The target is translation initiation factor IF-3 from Gammaproteobacteria.

Target sequence: MFTTHNNLRQQRQRRRRPPQAPVNKYVKAQTLTVIDDNGEKLGVYSKDDALKIAEEKGLDLLQITFEKEPCVAKILDYGKHKFDQKKKQSAAKKHQKKIEQKEIKMRPNIDTGDINTKLNKIVGFIEKNANVKISVTFRGRELGNTSFGKTLLDSIIKETEDIASVLVEPKFENRTYSALLAPKKVK

Starting minibinder sequence: SEEEKEEKKLKKLKKRYLVLRIMGRILMPFMPLLGGSKYTEYEEKIEKLYDKFESSDLSLDEREKVANELEKVVDEFFKKWKKEYKEFFSQ

Backbone model:
């Protein structure tokens, strides 16, 4: 379908087949269901009559459907339409930026040196705008006493609330107590 | 530049402090098990060090000394906890 990369941008539009948006004289349909600039259906008109309506409003006539007549056409400011579509595409692309996720694993009997090392990694990843999954895994007899491991994770969440928020609340599954943190946006 | 170097040092020290504060908070729920006087002693020690570190009038060297002392207190009480309640960490 799309053979190239992320670029959706430009190469695609030249090499693929989107119809050039048929605006004004490039409208192909001879009969149109016309929707005005307020979103109200005006009725079915010939191409020429629809063009007159758009001209009288100082706007453009854009054909929306192509499959069967009467085709739907919209009266709008085409320059603004292109700008708004481009802005919308840019925002959607920003939202689709990959989100890095890191995992930090701990044992419930971790010592202070190991805690220090793990916490520095957690804070560091958050500062680098990565999501962090924090897991405390219990083995054997540790399953009889989970309170320290739970307190460890809960304390990390509480004390990092200035820089991170909880995407996935703490839960215990498969001998592991885990949560997912995301960086807070800083202005 | 010199200004950028100091800013980086402060940022690194604040990160170290955040980590030490988390370590200190981890012990709080368990200190009562050592007895009420140990809980009060621990709380008084770490809260004074938190207040001192967060004071606006400390130099970088002074903040680092506070962080070093905080690290010692947290490590000391962590070891006391592990020694007294081995069953939490048995294996």
């Amino acid at each position: 379908m799309f053979t190239t990369h992320n670029n959706l941008r430009q190469q695609r539009q030249r090499r693929r087949r989107p119809p050039q948006a048929p605006v004004n004289k490039y409208v192909k349909a001879q009969t149109l269901t016309v929707i005005d600039d307020n979103g109200e259906k005006l009725g079915v008109y010939s191409k020429d009559d629809a063009l007159k309506i758009a001209e009288e409003k100082g706007l453009d006539l854009l054909q929306i459907t192509f499959e069967k007549e009467p085709c739907v056409a919209k009266i709008l400011d085409y320059g603004k339409h292109k700008f708004d579509q481009k802005k919308k595409q840019s925002a959607a692309k920003k939202h689709q930026k990959k989100i890095e996720q890191k995992e930090i694993k701990m044992r419930p009997n971790i010592d202070t040196g190991d805690i220090n090392t793990k916490l520095n990694k957690i804070v560091g990843f958050i500062e680098k705008n990565a999501n962090v999954k924090i897991s405390v895994t219990f083995r054997g007899r540790e399953l009889g006493n989970t309170s320290f491991g739970k307190t460890l994770l809960d304390s990390i969440i509480k004390e990092t609330e200035d820089i991170a928020s909880v995407l996935v609340e703490p839960k215990f599954e498969n001998r592991t107590y885990s949560a997912l943190l995301a960086p807070k946006k800083v202005k | 530049s010199e200004e950028e170097k100091e800013e980086k040092k402060l940022k690194k020290l604040k990160k170290r402090y955040l980590v030490l504060r988390i370590m200190g908070r981890i012990l709080m729920p368990f200190m009562p098990l050592l007895g009420g006087s140990k809980y009060t002693e621990y709380e008084e020690k770490i809260e004074k060090l938190y207040d001192k570190f967060e004071s606006s009038d400390l130099s970088l060297d002074e903040r680092e000394k506070v962080a070093n002392e905080l690290e010692k207190v947290v490590d000391e009480f962590f070891k006391k906890w592990k020694k007294e309640y081995k069953e939490f960490f048995s294996q």

All structures and binding effects described here are computed predictions, and none has been measured.

The binder's Arg21 forms a salt bridge with the target's Glu159. Is predicted binding preserved, improved or reduced with tyrosine in place of Arg21? Greatly reduced. No reliable bound arrangement emerges, probably because a neutral ring cannot supply the charge that pairs with glutamate. The starting sequence remains the working design, the best so far and the base for the next variant.

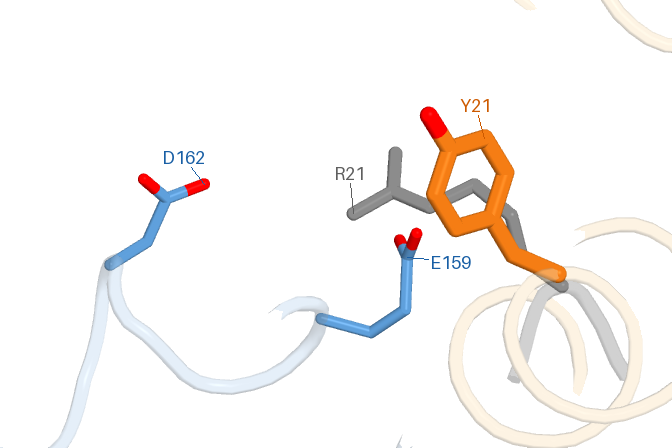
Tyrosine (orange) in place of Arg21 (gray) is overlaid on the earlier pose, with target Glu159 and Asp162 in blue. These views use one predicted model apiece and draw its polar contacts as dashes; the description keeps to bonds found in a majority of the models.

Binder Ile22 rests against target Leu119, Ile156 and Glu159, and binder Phe30 against target Phe148 and Thr151. Does phenylalanine in place of Ile22, with tyrosine in place of Phe30, disrupt the modelled association? Yes, severely, leaving no convincing complex. The ring at 22 may crowd a site that fits isoleucine, though either replacement could be responsible.

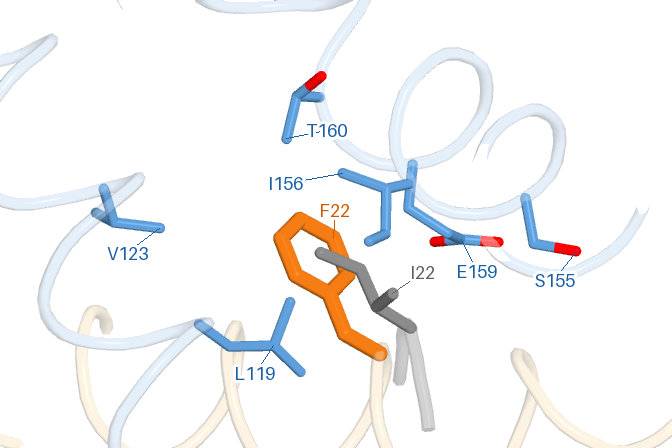
Phenylalanine replaces Ile22 near target Leu119, Ile156 and Glu159.

Binder Pro29 touches target Thr151. With arginine in place of Pro29, is the variant expected to bind more tightly or more loosely than the working design? Neither; it binds about as well and is not kept. Arginine retains the contact and hydrogen-bonds to target Ser155, a bond perhaps worth little more than those it displaces with water.

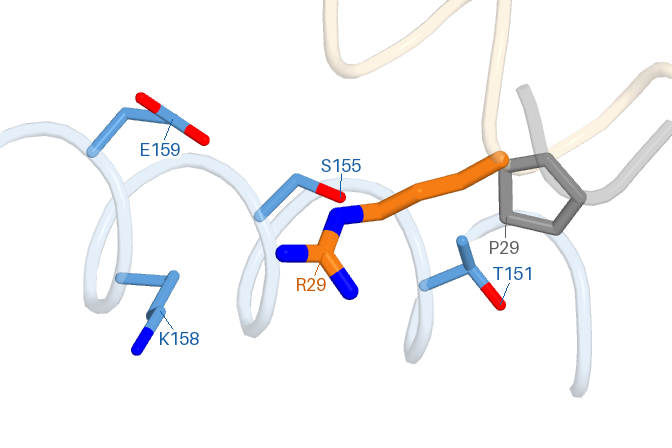
Arginine replaces Pro29 near target Thr151 and Ser155.

Phe78, on the binder's third helix, lies against target Thr112, Ile115 and Phe148. How does the variant with serine in place of Phe78 fare in the prediction? About equally, so the working design stands. Serine reaches only Thr112, but binder Met23 now meets target Leu119 and binder Lys82 pairs with target Asp111, which may compensate.

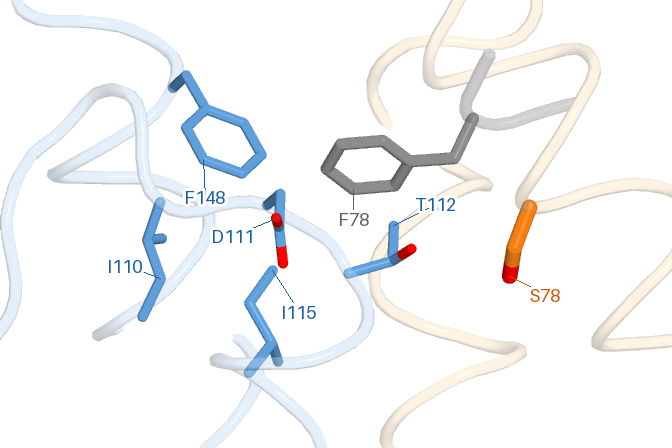
Serine replaces Phe78 near target Thr112, Ile115 and Phe148.

Lys15, on the binder's first helix, leans on target Val123. With isoleucine in place of Lys15, how does computed binding compare with that of the working design? It is comparable, and lysine stays. Isoleucine touches target Leu119, Asn120 and Val123, and the binder shifts. Its Lys11 gains a salt bridge to target Glu127 while its Leu18 and Ile22 lose some packing, so gains and losses plausibly cancel.

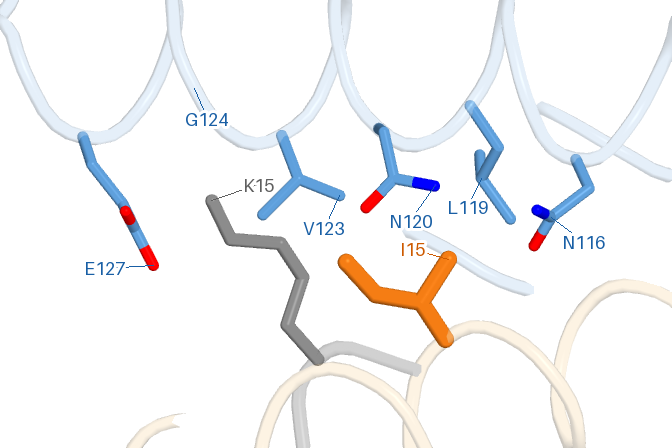
Isoleucine replaces Lys15 near target Leu119, Asn120 and Val123.

The binder's Phe30 and Phe78 share target Phe148, among other contacts. Do glutamine in place of Phe30 and valine in place of Phe78 make predicted binding less effective? Yes, less effective. Glutamine still meets target Phe148 and Thr151, while valine keeps only target Thr112. Since serine at 78 is tolerated, a polar amide against the target's ring is the likelier cause, though it is not tested alone.

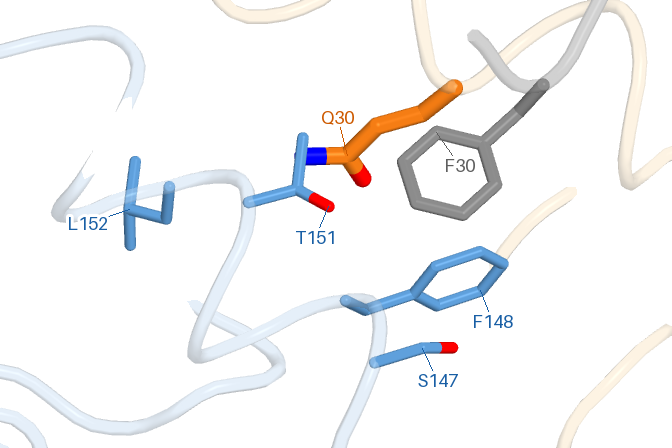
Glutamine replaces Phe30 near target Phe148 and Thr151.

Binder Leu20 has no lasting target contact, whereas its neighbor Arg21 pairs with target Glu159. Is modelled binding preserved, improved or reduced with isoleucine in place of Leu20 and methionine in place of Arg21? Sharply reduced, with no dependable docking. The effects cannot be separated, but the similar result with tyrosine at 21 points to the lost positive charge.

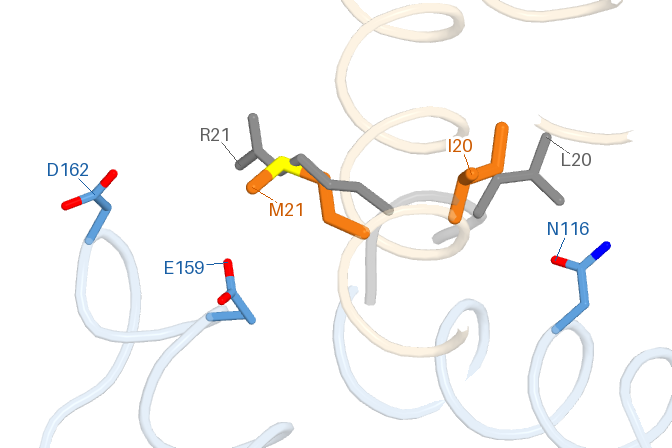
Isoleucine and methionine replace Leu20 and Arg21, shown with target Asn116, Glu159 and Asp162.

Binder Lys15 touches target Val123, and binder Val19 sits against target Asn116, Leu119 and Asn120. Do tryptophan in place of Lys15 and glutamine in place of Val19 disrupt the computed association? Yes, it weakens. Tryptophan reaches target Val123, Glu127 and Ile163, hydrogen-bonding to the glutamate, but glutamine trades all of valine's partners for Val123. That lost packing may outweigh the additions, although neither replacement is isolated.

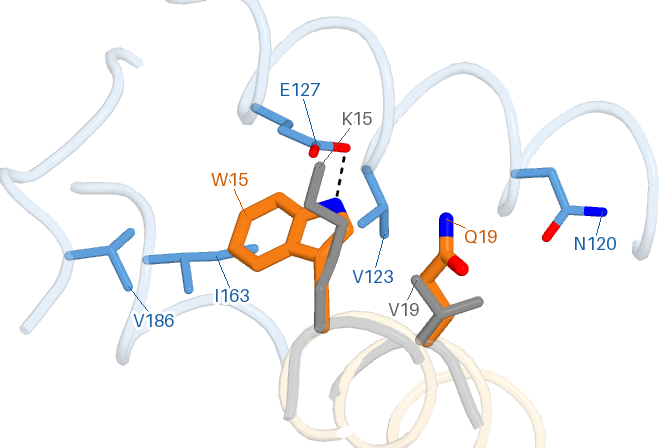
Tryptophan and glutamine replace Lys15 and Val19 near target Val123 and Glu127, with the old binder overlaid on the new pose.

Binder Met23 nestles against target Thr112, Ile115 and Asn116, while binder Lys82 grazes target Asn109 and Asp111. With proline in place of Met23 and arginine in place of Lys82, is binding predicted to be tighter or looser? Far looser, and no trustworthy complex forms. Proline is the likelier culprit, since it removes a long nonpolar side chain and tends to distort helices.

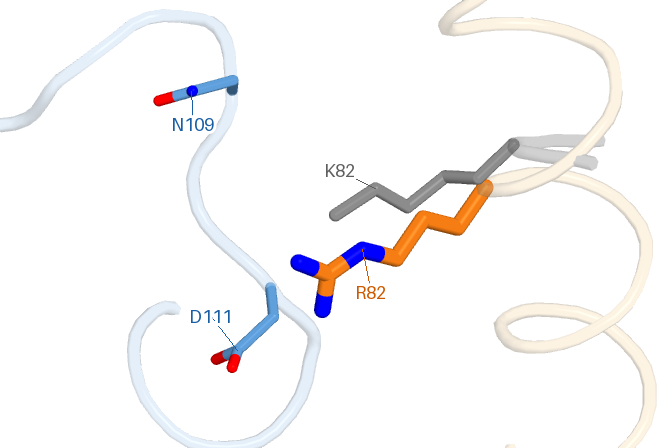
Arginine in place of Lys82 is overlaid on the earlier pose near target Asn109 and Asp111.

Binder Phe30 covers target Phe148 and Thr151, while binder Glu71 has no consistent partner. How does the variant with valine in place of Phe30 and histidine in place of Glu71 fare when modelled? About equally, and neither is adopted. Valine just brushes target Phe148, as histidine does target Asn116, suggesting that the ring at 30 is dispensable.

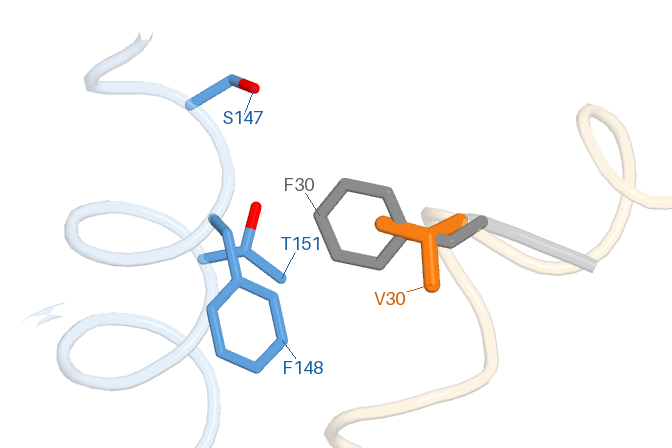
Valine replaces Phe30 near target Ser147, Phe148 and Thr151.

Binder Lys15 contacts only target Val123. With arginine in place of Lys15, how does the variant compare with the working design? It is predicted to bind better and becomes the new working design. Arginine keeps that contact, hydrogen-bonds to the backbone of target Asn120 and forms a salt bridge with target Glu127. The charge is unchanged, so the gain probably comes from the reach and multiple hydrogen-bond donors of the guanidinium group.

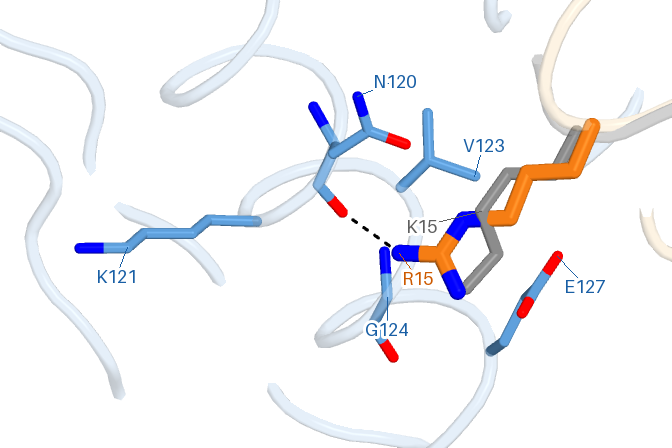
Arginine replaces Lys15 near target Asn120, Val123 and Glu127.

Binder Phe30 still lies on target Phe148 and Thr151. Does lysine in place of Phe30 make computed binding less effective? Yes, it does. Lysine loses Phe148, and binder Pro29 parts from Thr151. A charged side chain seems poorly suited to this aromatic surface.

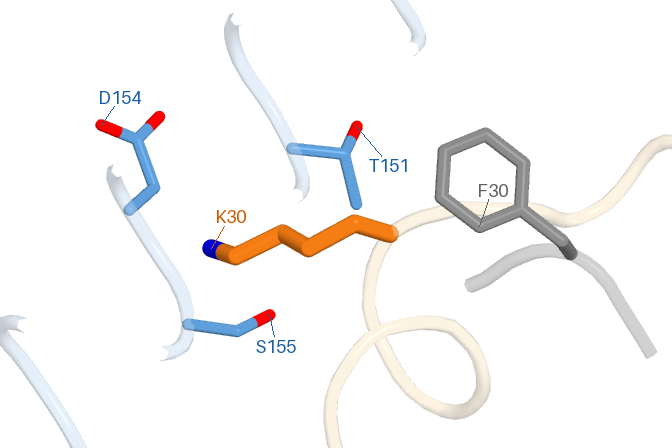
Lysine replaces Phe30 near target Thr151, Asp154 and Ser155, with the old binder overlaid on the new pose.

Binder Val19 now touches target Leu119 and Asn120, and binder Met23 touches target Thr112, Ile115 and Asn116. Is predicted binding preserved, improved or reduced with leucine in place of both Val19 and Met23? Reduced. Leucine at 19 adds target Val123, but leucine at 23 retains only Ile115. Losing methionine's flexible reach may explain the decline, though the replacement at 19 could contribute.

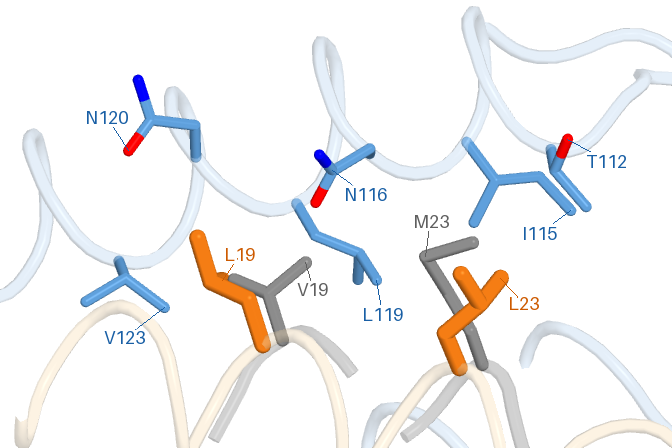
Leucines replace Val19 and Met23 near target Ile115, Asn116, Leu119 and Val123.

Does methionine in place of the binder's Phe30, which meets target Phe148 and Thr151, disrupt the modelled association? No, association is essentially unaffected, and phenylalanine stays. Methionine holds on to Phe148 alone. Taken with the valine, glutamine and lysine variants, this suggests that nonpolar character matters more here than a ring.

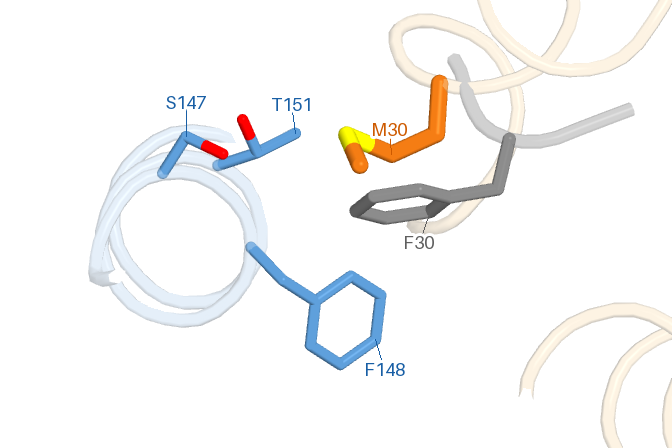
Methionine replaces Phe30 near target Ser147, Phe148 and Thr151.

In the working design, Phe78 contacts target Asp111, Thr112 and Ile115, and binder Lys82 hydrogen-bonds to target Asn109. With tryptophan in place of Phe78 and leucine in place of Lys82, is binding expected to be tighter or looser? Tighter, and both are carried forward. Tryptophan spans target Thr112, Ile115 and Phe148, leucine rests on target Asp111, and binder Leu27 also reaches Phe148. The broader ring may cover this patch more fully, but the credit belongs to the pair.

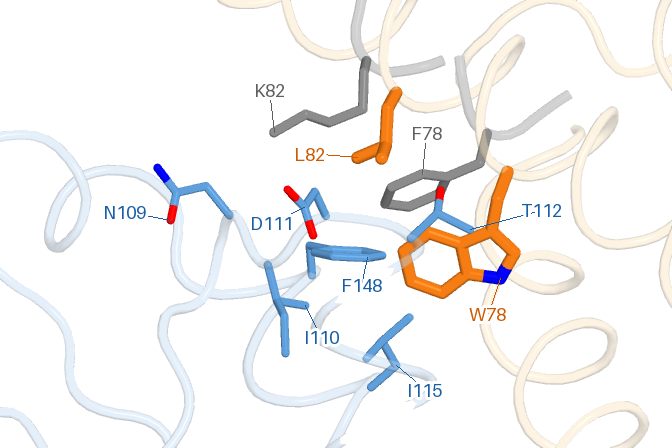
Tryptophan and leucine replace Phe78 and Lys82 near target Asp111, Thr112, Ile115 and Phe148.

Binder Leu33 makes no sustained contact with the target. How does the variant with isoleucine in place of Leu33 fare in the prediction? About equally, so it is set aside. Isoleucine does not engage the target either, which probably explains the lack of effect.

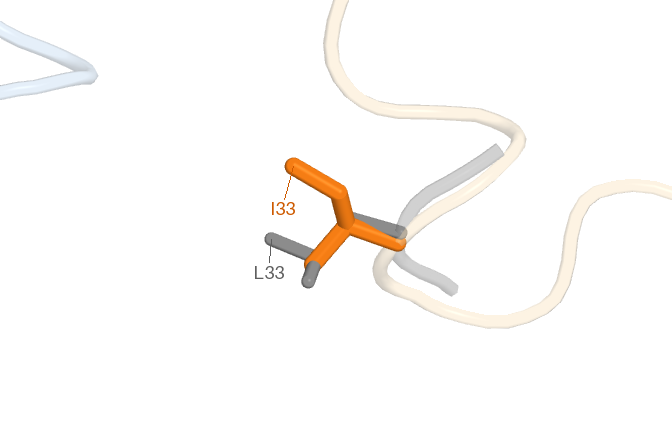
Isoleucine replaces Leu33, with no target residue close enough to draw.

Binder Val19 sits against target Leu119 and Asn120. With isoleucine in place of Val19, how does computed binding compare? It is better, and isoleucine joins the working design. It keeps both contacts and adds target Asn116 and Val123, while binder Trp78 gains a hydrogen bond to the backbone of target Ile110. The extra carbon probably fills spare room while preserving valine's branching near the backbone.

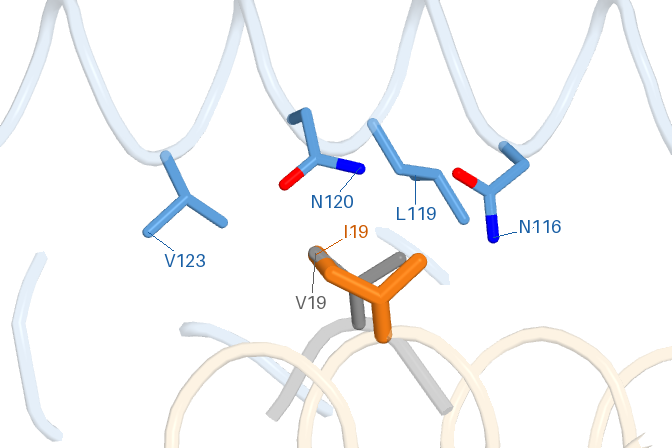
Isoleucine replaces Val19 near target Asn116, Leu119, Asn120 and Val123.

Phe89, near the binder's C-terminus, only skims target Arg141 and Glu142. Does methionine in place of Phe89 make predicted binding less effective? Yes, so phenylalanine stays. Methionine touches target Asn145, while the binder's Ile19 and Met23 lose some packing and its Trp78 loses the hydrogen bond to the target's backbone. The binder may settle differently, but the local contacts do not explain why.

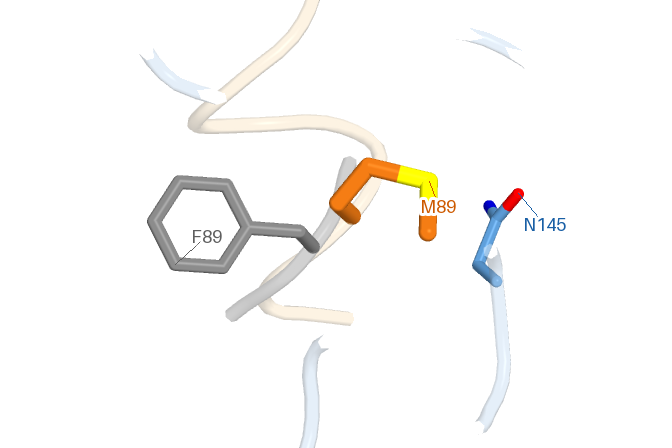
Methionine replaces Phe89 near target Asn145, with the old binder overlaid on the new pose.

The best design overall carries Arg15, Ile19, Trp78 and Leu82. It is predicted to bind far better than the start, with a confidently modelled interface.

Final sequence: SEEEKEEKKLKKLKRRYLILRIMGRILMPFMPLLGGSKYTEYEEKIEKLYDKFESSDLSLDEREKVANELEKVVDEFWKKWLKEYKEFFSQ

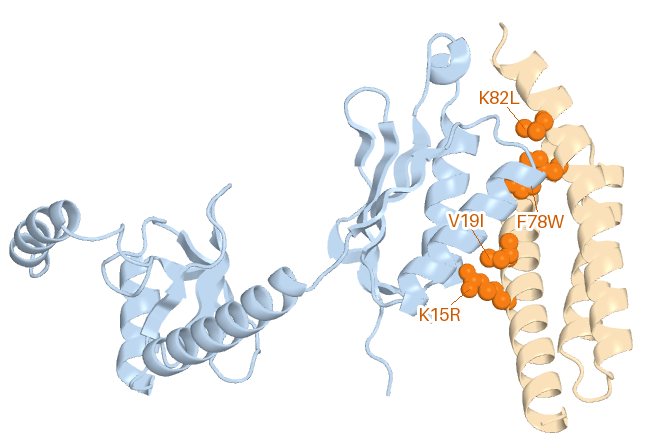
The final complex shows the target in pale blue and the binder in pale orange, with side chains that differ from the start as orange spheres.

Against this target, the predictions favor a first helix with nonpolar packing flanked by positive charges. On the binder, Arg15 pairs with target Glu127, and Arg21 and Arg25 pair with target Glu159. Binder Ile19, Ile22 and Met23 fit the target helix running from Thr112 to Val123, while binder Ile26 and a nonpolar residue at 30 meet target Phe148. On the third helix, the predictions favor Trp78 together with Leu82, covering the target loop around Asp111 and reaching Ile115 and Phe148, with binder Asp75 hydrogen-bonded to target Thr112. The roles of binder positions 25, 26 and 75 rest on modelled contacts alone.

The predictions argue against removing the charge at binder position 21, putting a charged or polar group at 30, or using methionine at 89. Less certainly, because the evidence comes from paired replacements, they also disfavor phenylalanine at 22, proline or leucine at 23, and glutamine at 19.